# A Nanobody Against a Basic Helical Face of bS20

The surface in question is a stretch of helix on small ribosomal subunit protein bS20, here from a Candidatus Paceibacterota bacterium. bS20 is a ribosomal protein that binds 16S ribosomal RNA, so a surface rich in positive charge is no surprise. The binder is a nanobody, a single antibody domain. Residue numbers simply count along each chain as shown, and do not follow an antibody numbering scheme.

Target, bS20: MPVLKNAKKALRSSKRKALHNAQLRSQMRTAVKTVQVKKTAEALSQAYRFIDRAAKKSLIHPNAAGRMKQQAASLVQ

Starting nanobody: EVQLVESGGGLVQPGGSLRLSCAASGRVSSIKTMAWFRQAPGQEREFVAGINVGSGSTLYADSVRGRFTNSRDNSKNTLYLQMNSLRAEDTAVYYCAADLILFEDELADEKAYAYWGQGTLVTVSS

Here is the predicted structure of the unmutated complex.
Amino acid sequence: MPVLKNAKKALRSSKRKALHNAQLRSQMRTAVKTVQVKKTAEALSQAYRFIDRAAKKSLIHPNAAGRMKQQAASLVQ
Amino acid sequence: EVQLVESGGGLVQPGGSLRLSCAASGRVSSIKTMAWFRQAPGQEREFVAGINVGSGSTLYADSVRGRFTNSRDNSKNTLYLQMNSLRAEDTAVYYCAADLILFEDELADEKAYAYWGQGTLVTVSS
Repeated sequence: MPVLKNAKKALRSSKRKALHNAQLRSQMRTAVKTVQVKKTAEALSQAYRFIDRAAKKSLIHPNAAGRMKQQAASLVQ
Repeated sequence: EVQLVESGGGLVQPGGSLRLSCAASGRVSSIKTMAWFRQAPGQEREFVAGINVGSGSTLYADSVRGRFTNSRDNSKNTLYLQMNSLRAEDTAVYYCAADLILFEDELADEKAYAYWGQGTLVTVSS
């Protein structure tokens, strides 16, 4: 009985974590798309925040985060 | 700004072939990804094929793998979709999409693309 209860608890926690991670990725994508459209320092600041959050959560590699920031910054000259 | 213009759509018989073109203009040197999506009447837009411009790596939807070939001519900044062995289910408006930021592992997600063409209609009918 304890093994089955623990497996069900782990499954619910895994689903909740997956939803949160998907939301964070969506927020990062939206922020980066906003830089491409608006090309403002404010939009760039928001993109940096969400890129950094995604990197902290290991949703993207730190090197990929760095590349995304450089690409976004180049759009705001 | 990036502008995308699709061409090459038309009416074709089942089993036939078409080649779509997507000409990019504007800030083309900054393009990191390009893709084809399609939308049939009454359905959601779906991914067809995508390319990482830098590496040349391509990804295909399972429904078109082996029949469609995605390629890019870097000197002309043009994305091509060679469509062979066409079926009625391939009937759709085909859209070209591009983005200036590489979202790794996201080639098939339409939310990863900021720039879109107006589409070209492909009709596969007897």

The face the binder covers is built mainly from two helical stretches of the target. One contributes M28, R29, V32, K33, V35, Q36 and V37; the other contributes A64, R67, M68, Q71, A72 and L75. K39 lies in a loop beside them. The chemistry is mixed: V32, M68, A72 and L75 offer nonpolar surface, Q36 and Q71 offer hydrogen bonding, and R29, K33, K39 and R67 carry positive charge. A binder therefore has to be greasy in some places and acidic in others.

Both the structures and the outcomes below are computed, with each predicted complex judged at its interface; nothing here is measured. The starting nanobody has no placement on the target that the model trusts, so its contacts cannot be described. Each design is compared with the parent sequence, meaning the best one so far.

## I to V at position 101, E to W at 104, Y to A at 115

After these three swaps in the third binding loop (CDR3), the binder should show a predicted loss in affinity relative to the parent sequence. The parent sequence stays as it was. Neither version has a reliably modelled placement, so contacts cannot explain the result. All three swaps change side-chain character: V is smaller than I, W replaces an acid with a large aromatic ring, and A removes the ring and hydroxyl of Y. Which of them matters cannot be told from this design.

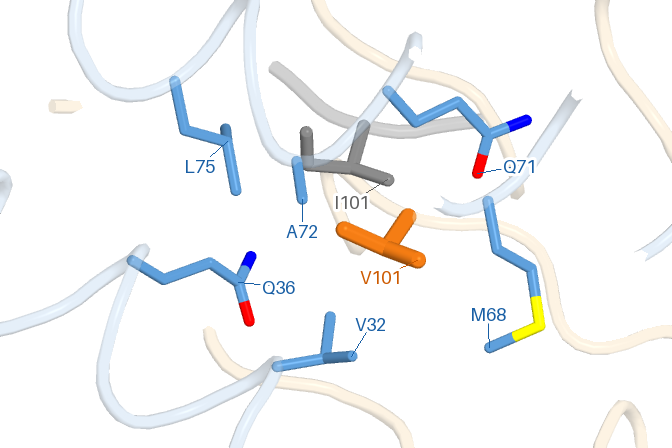
Close-up of the binder's I to V swap at position 101, with target residues V32, Q36, M68, Q71, A72 and L75; the old side chain is gray, the new one orange and the target's residues blue. Each close-up shows one of several predicted models, with close polar atoms joined by dashes; a bond that most other predictions lack is treated as absent in the text.

## T to S at position 33, A to V at 112

Consider T to S at position 33 in CDR1 together with A to V at 112 in CDR3, a pair that tends to improve predicted binding. Both swaps are carried forward. The complex now has a pose that can be read. In it, the binder's V112 rests against the target's R29, while S33 makes no lasting contact with the target. A plausible reason is that V offers more nonpolar surface than A, enough to cover the carbon-rich part of the R29 side chain. The earlier contacts are unknown, however, and the two swaps are not separated.

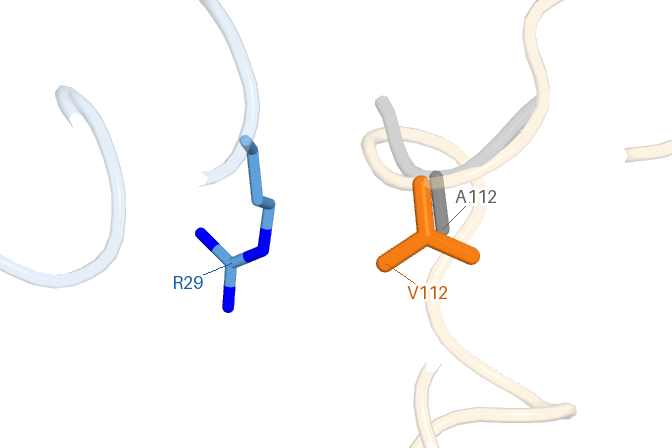
Close-up of the binder's A to V swap at position 112, with target residue R29.

## D to N at position 99, K to G at 111, A to V at 114

This trio in CDR3 is expected to improve binding, and all three swaps join the parent sequence. At position 99, N keeps the hydrogen bond that D made to the target's Q36. At 111, G keeps the backbone hydrogen bond to K33, which never depended on the lysine side chain. At 114, A touched only Q36, whereas V lies against both K33 and Q36. The larger nonpolar side chain at 114 may account for part of the gain. There are costs too: E104 gives up its salt bridge with R67 and leans on I60 instead, and E106 loses its salt bridge with R29. The gain is predicted in spite of those losses, and no single swap can claim it.

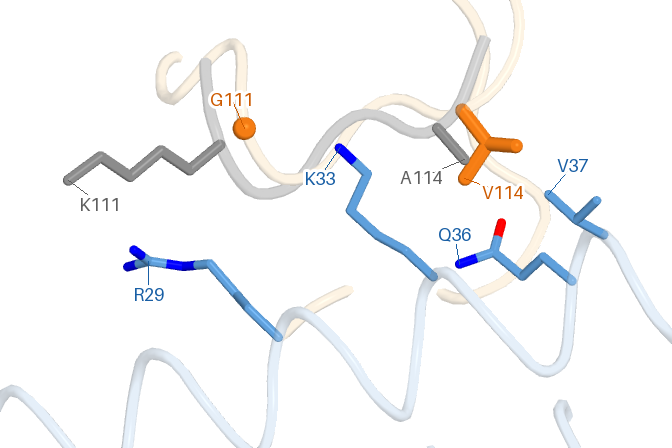
Close-up of the binder's A to V swap at position 114 and K to G swap at 111, with target residues R29, K33, Q36 and V37.

## L to G at position 100, G to A at 111

Against the target, the variant with these two CDR3 swaps is predicted to perform worse than the parent sequence, which is kept. In the parent, L100 does two jobs: its backbone hydrogen-bonds to the target's Q36, and its side chain covers Q36 and L75. G100 keeps the first and loses the second. At 111, A holds the same backbone bond to K33 that G did. The missing leucine side chain is the likelier cause, since it leaves nonpolar L75 less covered. Other contacts shift as well: F103 trades R29 for I60, E104 leaves I60, and E106 regains its salt bridge with R29.

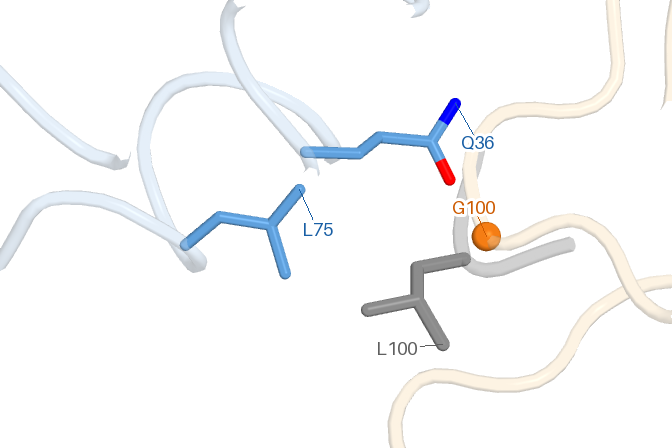
Close-up of the binder's L to G swap at position 100, with target residues Q36 and L75.

## R to F at position 27, V to A at 28

After these two neighboring swaps in CDR1, the binder should show a large predicted gain in affinity over the parent sequence, and both are carried forward. R27 lies along the target's K39 and L75, which places two positive charges close together. F27 still rests on K39 but brings no charge. Relief from that repulsion is a reasonable explanation. Position 28 has no lasting target contact before or after, though its share was not tested alone. Elsewhere, the salt bridges from E104 to R67 and from E106 to R29 are both present again, while N99 and V114 lose their contacts with Q36.

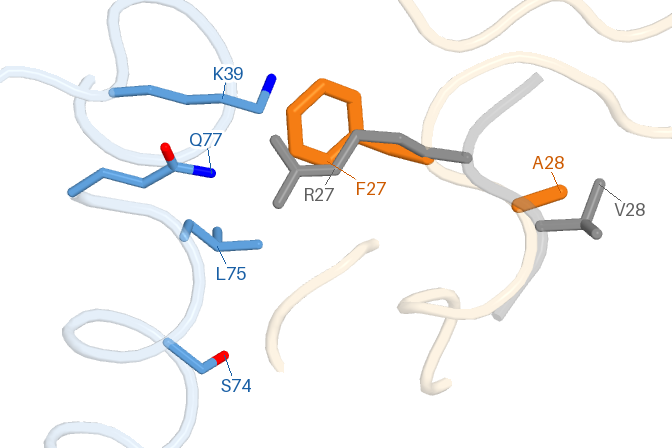
Close-up of the binder's R to F swap at position 27 and V to A swap at 28, with target residues K39, S74, L75 and Q77.

## S to I at position 30, L to Y at 102

Consider S to I at position 30 in CDR1 with L to Y at 102 in CDR3, which tends to worsen predicted binding. Neither swap is kept. The direct contacts hardly change: residue 30 only grazes the target's L75 in both versions, and residue 102 keeps its backbone hydrogen bond to Q71. The visible differences lie elsewhere, where F27 lets go of K39 and V114 regains Q36. The lost F27 contact may contribute, but the contacts do not fully explain the result.

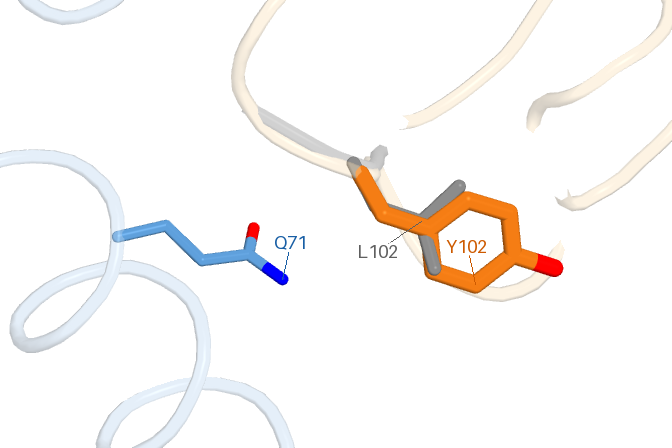
Close-up of the binder's L to Y swap at position 102, with target residue Q71.

## L to V at position 100, Y to E at 115

This CDR3 pair is expected to weaken binding by a large margin, and the parent sequence stands. V100 keeps everything recorded for L100: the backbone hydrogen bond to Q36 and the cover over Q36 and L75. Position 115 is where a contact disappears. The side chain of Y115 hydrogen-bonds to the backbone of the target's Q36, and E115 finds no lasting partner. Losing that bond is the clearest candidate for the drop, although F27 also leaves K39 while V114 gains Q36, and the smaller V100 is not tested separately.

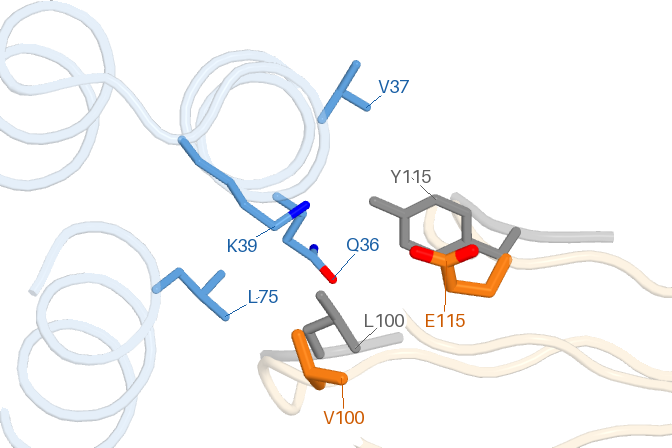
Close-up of the binder's L to V swap at position 100 and Y to E swap at 115, with target residues Q36, V37, K39 and L75.

## D to W at position 109, Y to Q at 113

Against the target, the variant with these two CDR3 swaps is predicted to perform far worse than the parent sequence, which is retained. In the parent, D109 forms a salt bridge with the target's R29, and Y113 has only a light contact with K33. The variant has no placement the model trusts, so its new contacts cannot be read. The likely problem is charge: W cannot pair with R29 as an acid does. Q113 may add to the loss.

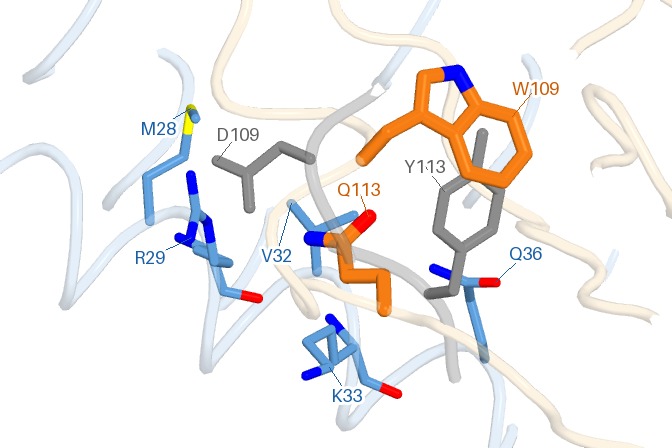
Close-up of the binder's Y to Q swap at position 113 and D to W swap at 109, laid onto the earlier design's pose, with target residues M28, R29, V32, K33 and Q36.

## F to W at position 27, L to G at 100

After this pair, one swap in CDR1 and one in CDR3, the binder should show a large predicted loss in affinity relative to the parent sequence. Neither is carried forward. F27 lies against K39, but the larger W27 has no lasting contact. G100 again keeps the backbone hydrogen bond to Q36 while losing the side-chain cover over Q36 and L75. N99 and V114 both gain contact with Q36, yet E1 at the start of the binder loses its salt bridge with K39. Less nonpolar cover is a fair inference, with the blame shared between the two positions.

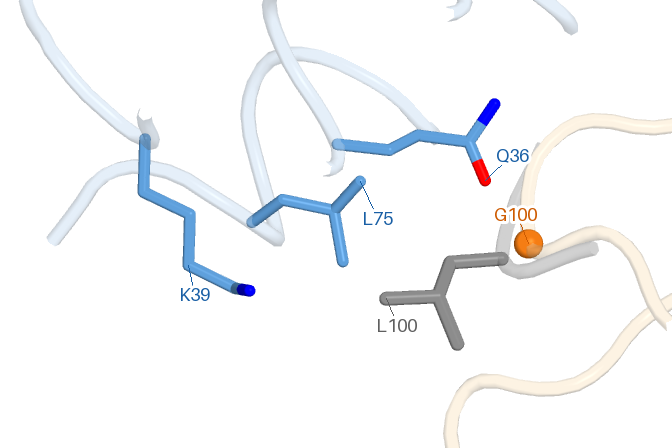
Close-up of the binder's L to G swap at position 100, with target residues Q36, K39 and L75.

## I to T at position 101, F to N at 103

Consider I to T at position 101 with F to N at 103, which tends to worsen predicted binding severely. The parent sequence is unchanged. These CDR3 residues are its greasy center: I101 touches V32, Q36, M68, Q71, A72 and L75, and F103 touches R29, V32 and M68. With both replaced, the model no longer gives a dependable placement. T and N are more polar and offer less nonpolar surface to this part of the target, which probably explains the loss, though not how it divides between them.

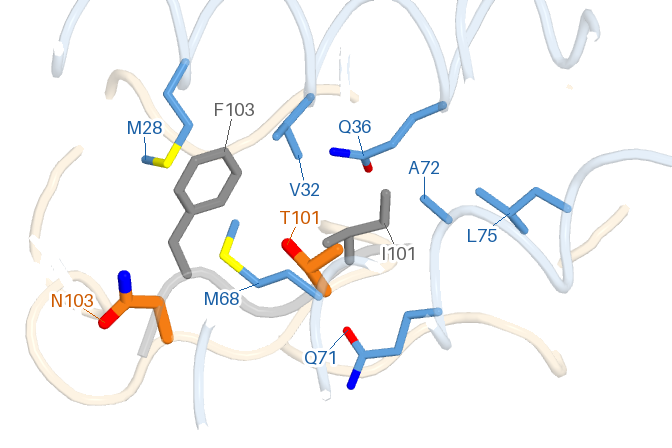
Close-up of the binder's I to T swap at position 101 and F to N swap at 103, laid onto the earlier design's pose, with target residues M28, V32, Q36, M68, Q71, A72 and L75.

## I to K at position 101, G to E at 111

This CDR3 pair is expected to weaken binding greatly, and it is not kept. I101 sits among V32, M68, A72 and L75 of the target, and K would bring a positive charge into that nonpolar setting. G111 contributes a backbone hydrogen bond to K33. The variant's placement is not trusted, so the fate of either contact is unknown. The buried charge at 101 is the simpler explanation, but E111 cannot be excluded.

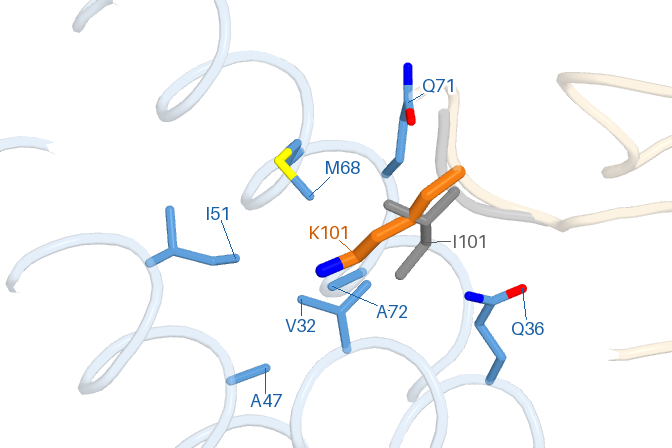
Close-up of the binder's I to K swap at position 101, laid onto the earlier design's pose, with target residues V32, Q36, A47, I51, M68, Q71 and A72.

## L to G at position 100, F to Y at 103

Against the target, the variant with these two CDR3 swaps is predicted to perform far worse than the parent sequence, which remains in place. G100 drops the side-chain contacts with Q36 and L75 but keeps its backbone bond to Q36. Y103 still reaches M68, now alongside M28 and I60, and leaves R29 and V32. E104 also loses both A64 and its salt bridge with R67. N99 and V114 gain Q36, which does not make up the difference. Lost nonpolar cover at 100 is one likely factor; the added hydroxyl at 103 may be another.

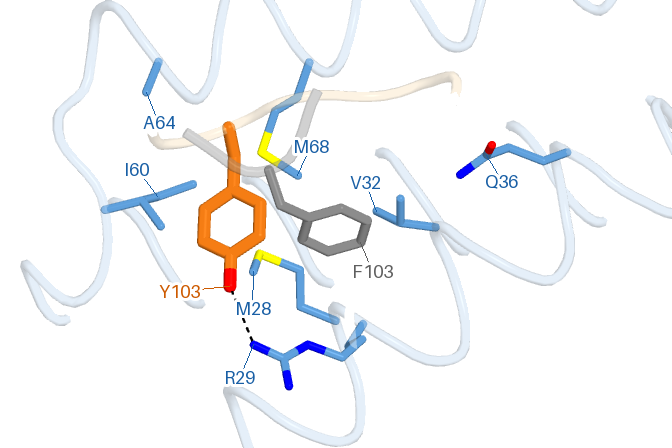
Close-up of the binder's F to Y swap at position 103, with target residues M28, R29, V32, Q36, I60, A64 and M68.

## L to I at position 100, F to Y at 103

After this CDR3 pair, the binder should show a large predicted loss in affinity relative to the parent sequence, so the parent is kept. I100 still covers Q36 and L75, but the backbone hydrogen bond to Q36 is gone. Y103 keeps R29, V32 and M68 and adds M28, so its own contacts do not account for the drop. Around them, E1 and F27 both lose K39, and I101 loses M68; N99 gains Q36 and E106 gains a salt bridge with R25. The missing backbone bond is a reasonable partial cause.

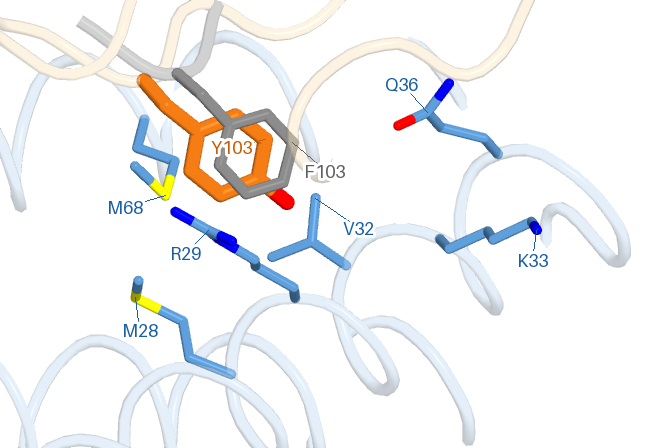
Close-up of the binder's F to Y swap at position 103, with target residues M28, R29, V32, K33, Q36 and M68.

## L to F at position 100, D to N at 109, V to L at 114

Consider these three CDR3 swaps, which together tend to worsen predicted binding; none is adopted. F100 keeps the contacts of L100. N109 only brushes R29, where D109 had a salt bridge. L114 moves from K33 to Q36 and V37. Neutral N cannot replace the charge pairing of D, which is the plainest reason available. Several other contacts go too: E1 with K39, V112 with R29, and the Y115 side chain with the backbone of Q36. New hydrogen bonds to Q36 from N99 and the backbone of I101, and a contact between F103 and M28, do not compensate.

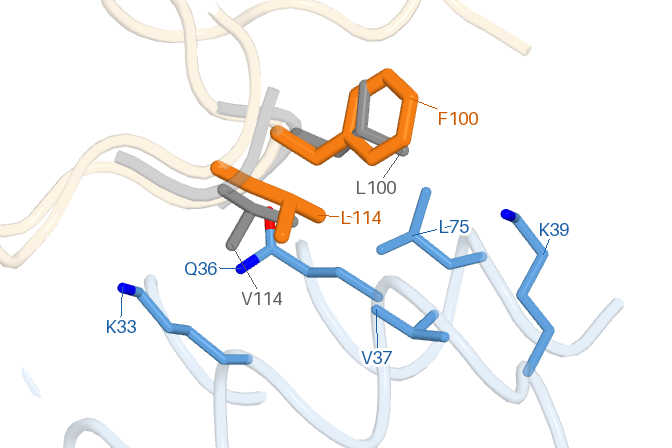
Close-up of the binder's L to F swap at position 100 and V to L swap at 114, with target residues K33, Q36, V37, K39 and L75.

## L to R at position 100, F to M at 103

This CDR3 pair is expected to weaken binding, and the parent sequence is retained. R100 keeps the backbone bond to Q36 and the contact with L75, but its positive charge now sits near K39. M103 still meets R29 and V32 but no longer M68. Repulsion between R100 and K39 probably contributes, echoing the arrangement once seen at position 27. F27 also loses K39, while V114 gains Q36.

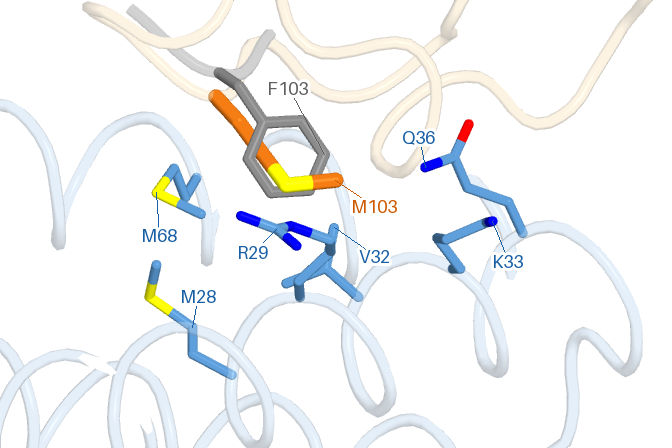
Close-up of the binder's F to M swap at position 103, with target residues M28, R29, V32, K33, Q36 and M68.

## S to G at position 30, L to R at 102

Against the target, the variant with this CDR1 and CDR3 pair is predicted to perform worse than the parent sequence, and neither swap is kept. G30 loses the faint contact S30 had with L75, and R102 preserves the backbone hydrogen bond to Q71. F27 even gains L75, and V114 gains Q36. The contacts do not explain this result.

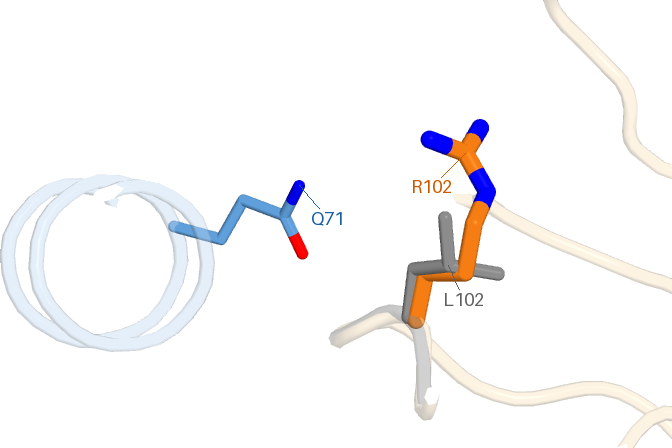
Close-up of the binder's L to R swap at position 102, with target residue Q71.

## L to E at position 100, I to L at 101, E to P at 106

After these three CDR3 swaps, the binder should show a large predicted loss in affinity relative to the parent sequence, which is left unaltered. E100 looks favorable on its own: it keeps the contacts of L100 and adds a salt bridge with K39. L101 keeps most of the contacts of I101 but loses M68. P106 has no lasting contact, so the salt bridge from E106 to R29 vanishes. That lost charge pairing is a likely contributor. E1 and F27 also leave K39, while N99 and V114 gain Q36.

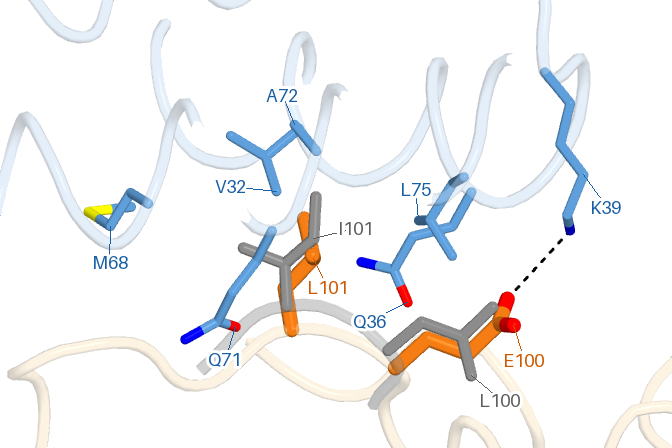
Close-up of the binder's I to L swap at position 101 and L to E swap at 100, with target residues V32, Q36, K39, M68, Q71, A72 and L75.

## The best design

The best design is the parent sequence that emerged from the R to F swap at position 27 and the V to A swap at 28. It also carries S33, N99, G111, V112 and V114, and is predicted to bind far better than the starting nanobody.

Final nanobody: EVQLVESGGGLVQPGGSLRLSCAASGFASSIKSMAWFRQAPGQEREFVAGINVGSGSTLYADSVRGRFTNSRDNSKNTLYLQMNSLRAEDTAVYYCAANLILFEDELADEGVYVYWGQGTLVTVSS

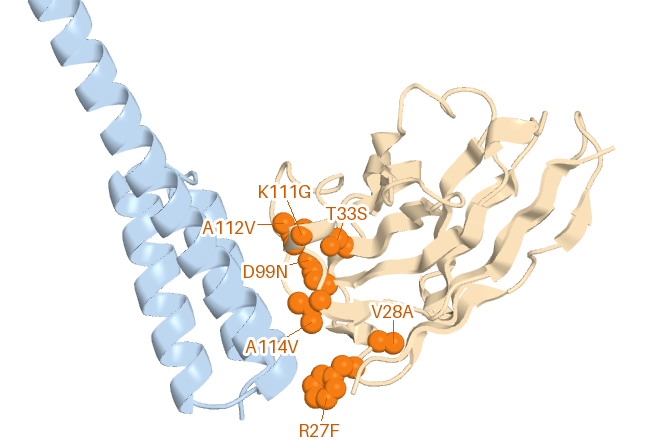
The whole final complex, with the target in pale blue, the binder in pale orange, and the side chains that differ from the start as orange spheres.

## What this target wants from a binder

The predictions favor a CDR3 with a nonpolar center and acidic surroundings. I101 and F103 fill the center, against V32, M68, A72 and L75 of the target. Every replacement tried at either position came out worse, whether polar, charged or merely reshaped, though always with other swaps alongside.

L100 adds cover over Q36 and L75 as well as a backbone bond. G, V, I, F, R and E all fared worse there, again in company, and several kept most of the contacts; leucine is the safe choice, for reasons only partly visible.

Around the center, acids meet the target's positive charges: E104 with R67, E106 and D109 with R29, and E1 with K39. Designs that removed the acid at 104, 106 or 109 were all predicted to be worse. Y115 is best left able to hydrogen-bond to the backbone of Q36.

At position 27, an uncharged aromatic suits the space beside K39. F is favored over R, and W did poorly in its one combined test. At the edge of CDR3, small G111 and nonpolar V112 and V114 belong to favored combinations, without proof of their separate worth. L102 works through its backbone, yet neither Y nor R was an improvement there.

The main things to avoid are positive charge near K39, polar or charged side chains in the nonpolar center, and the loss of acids facing R29.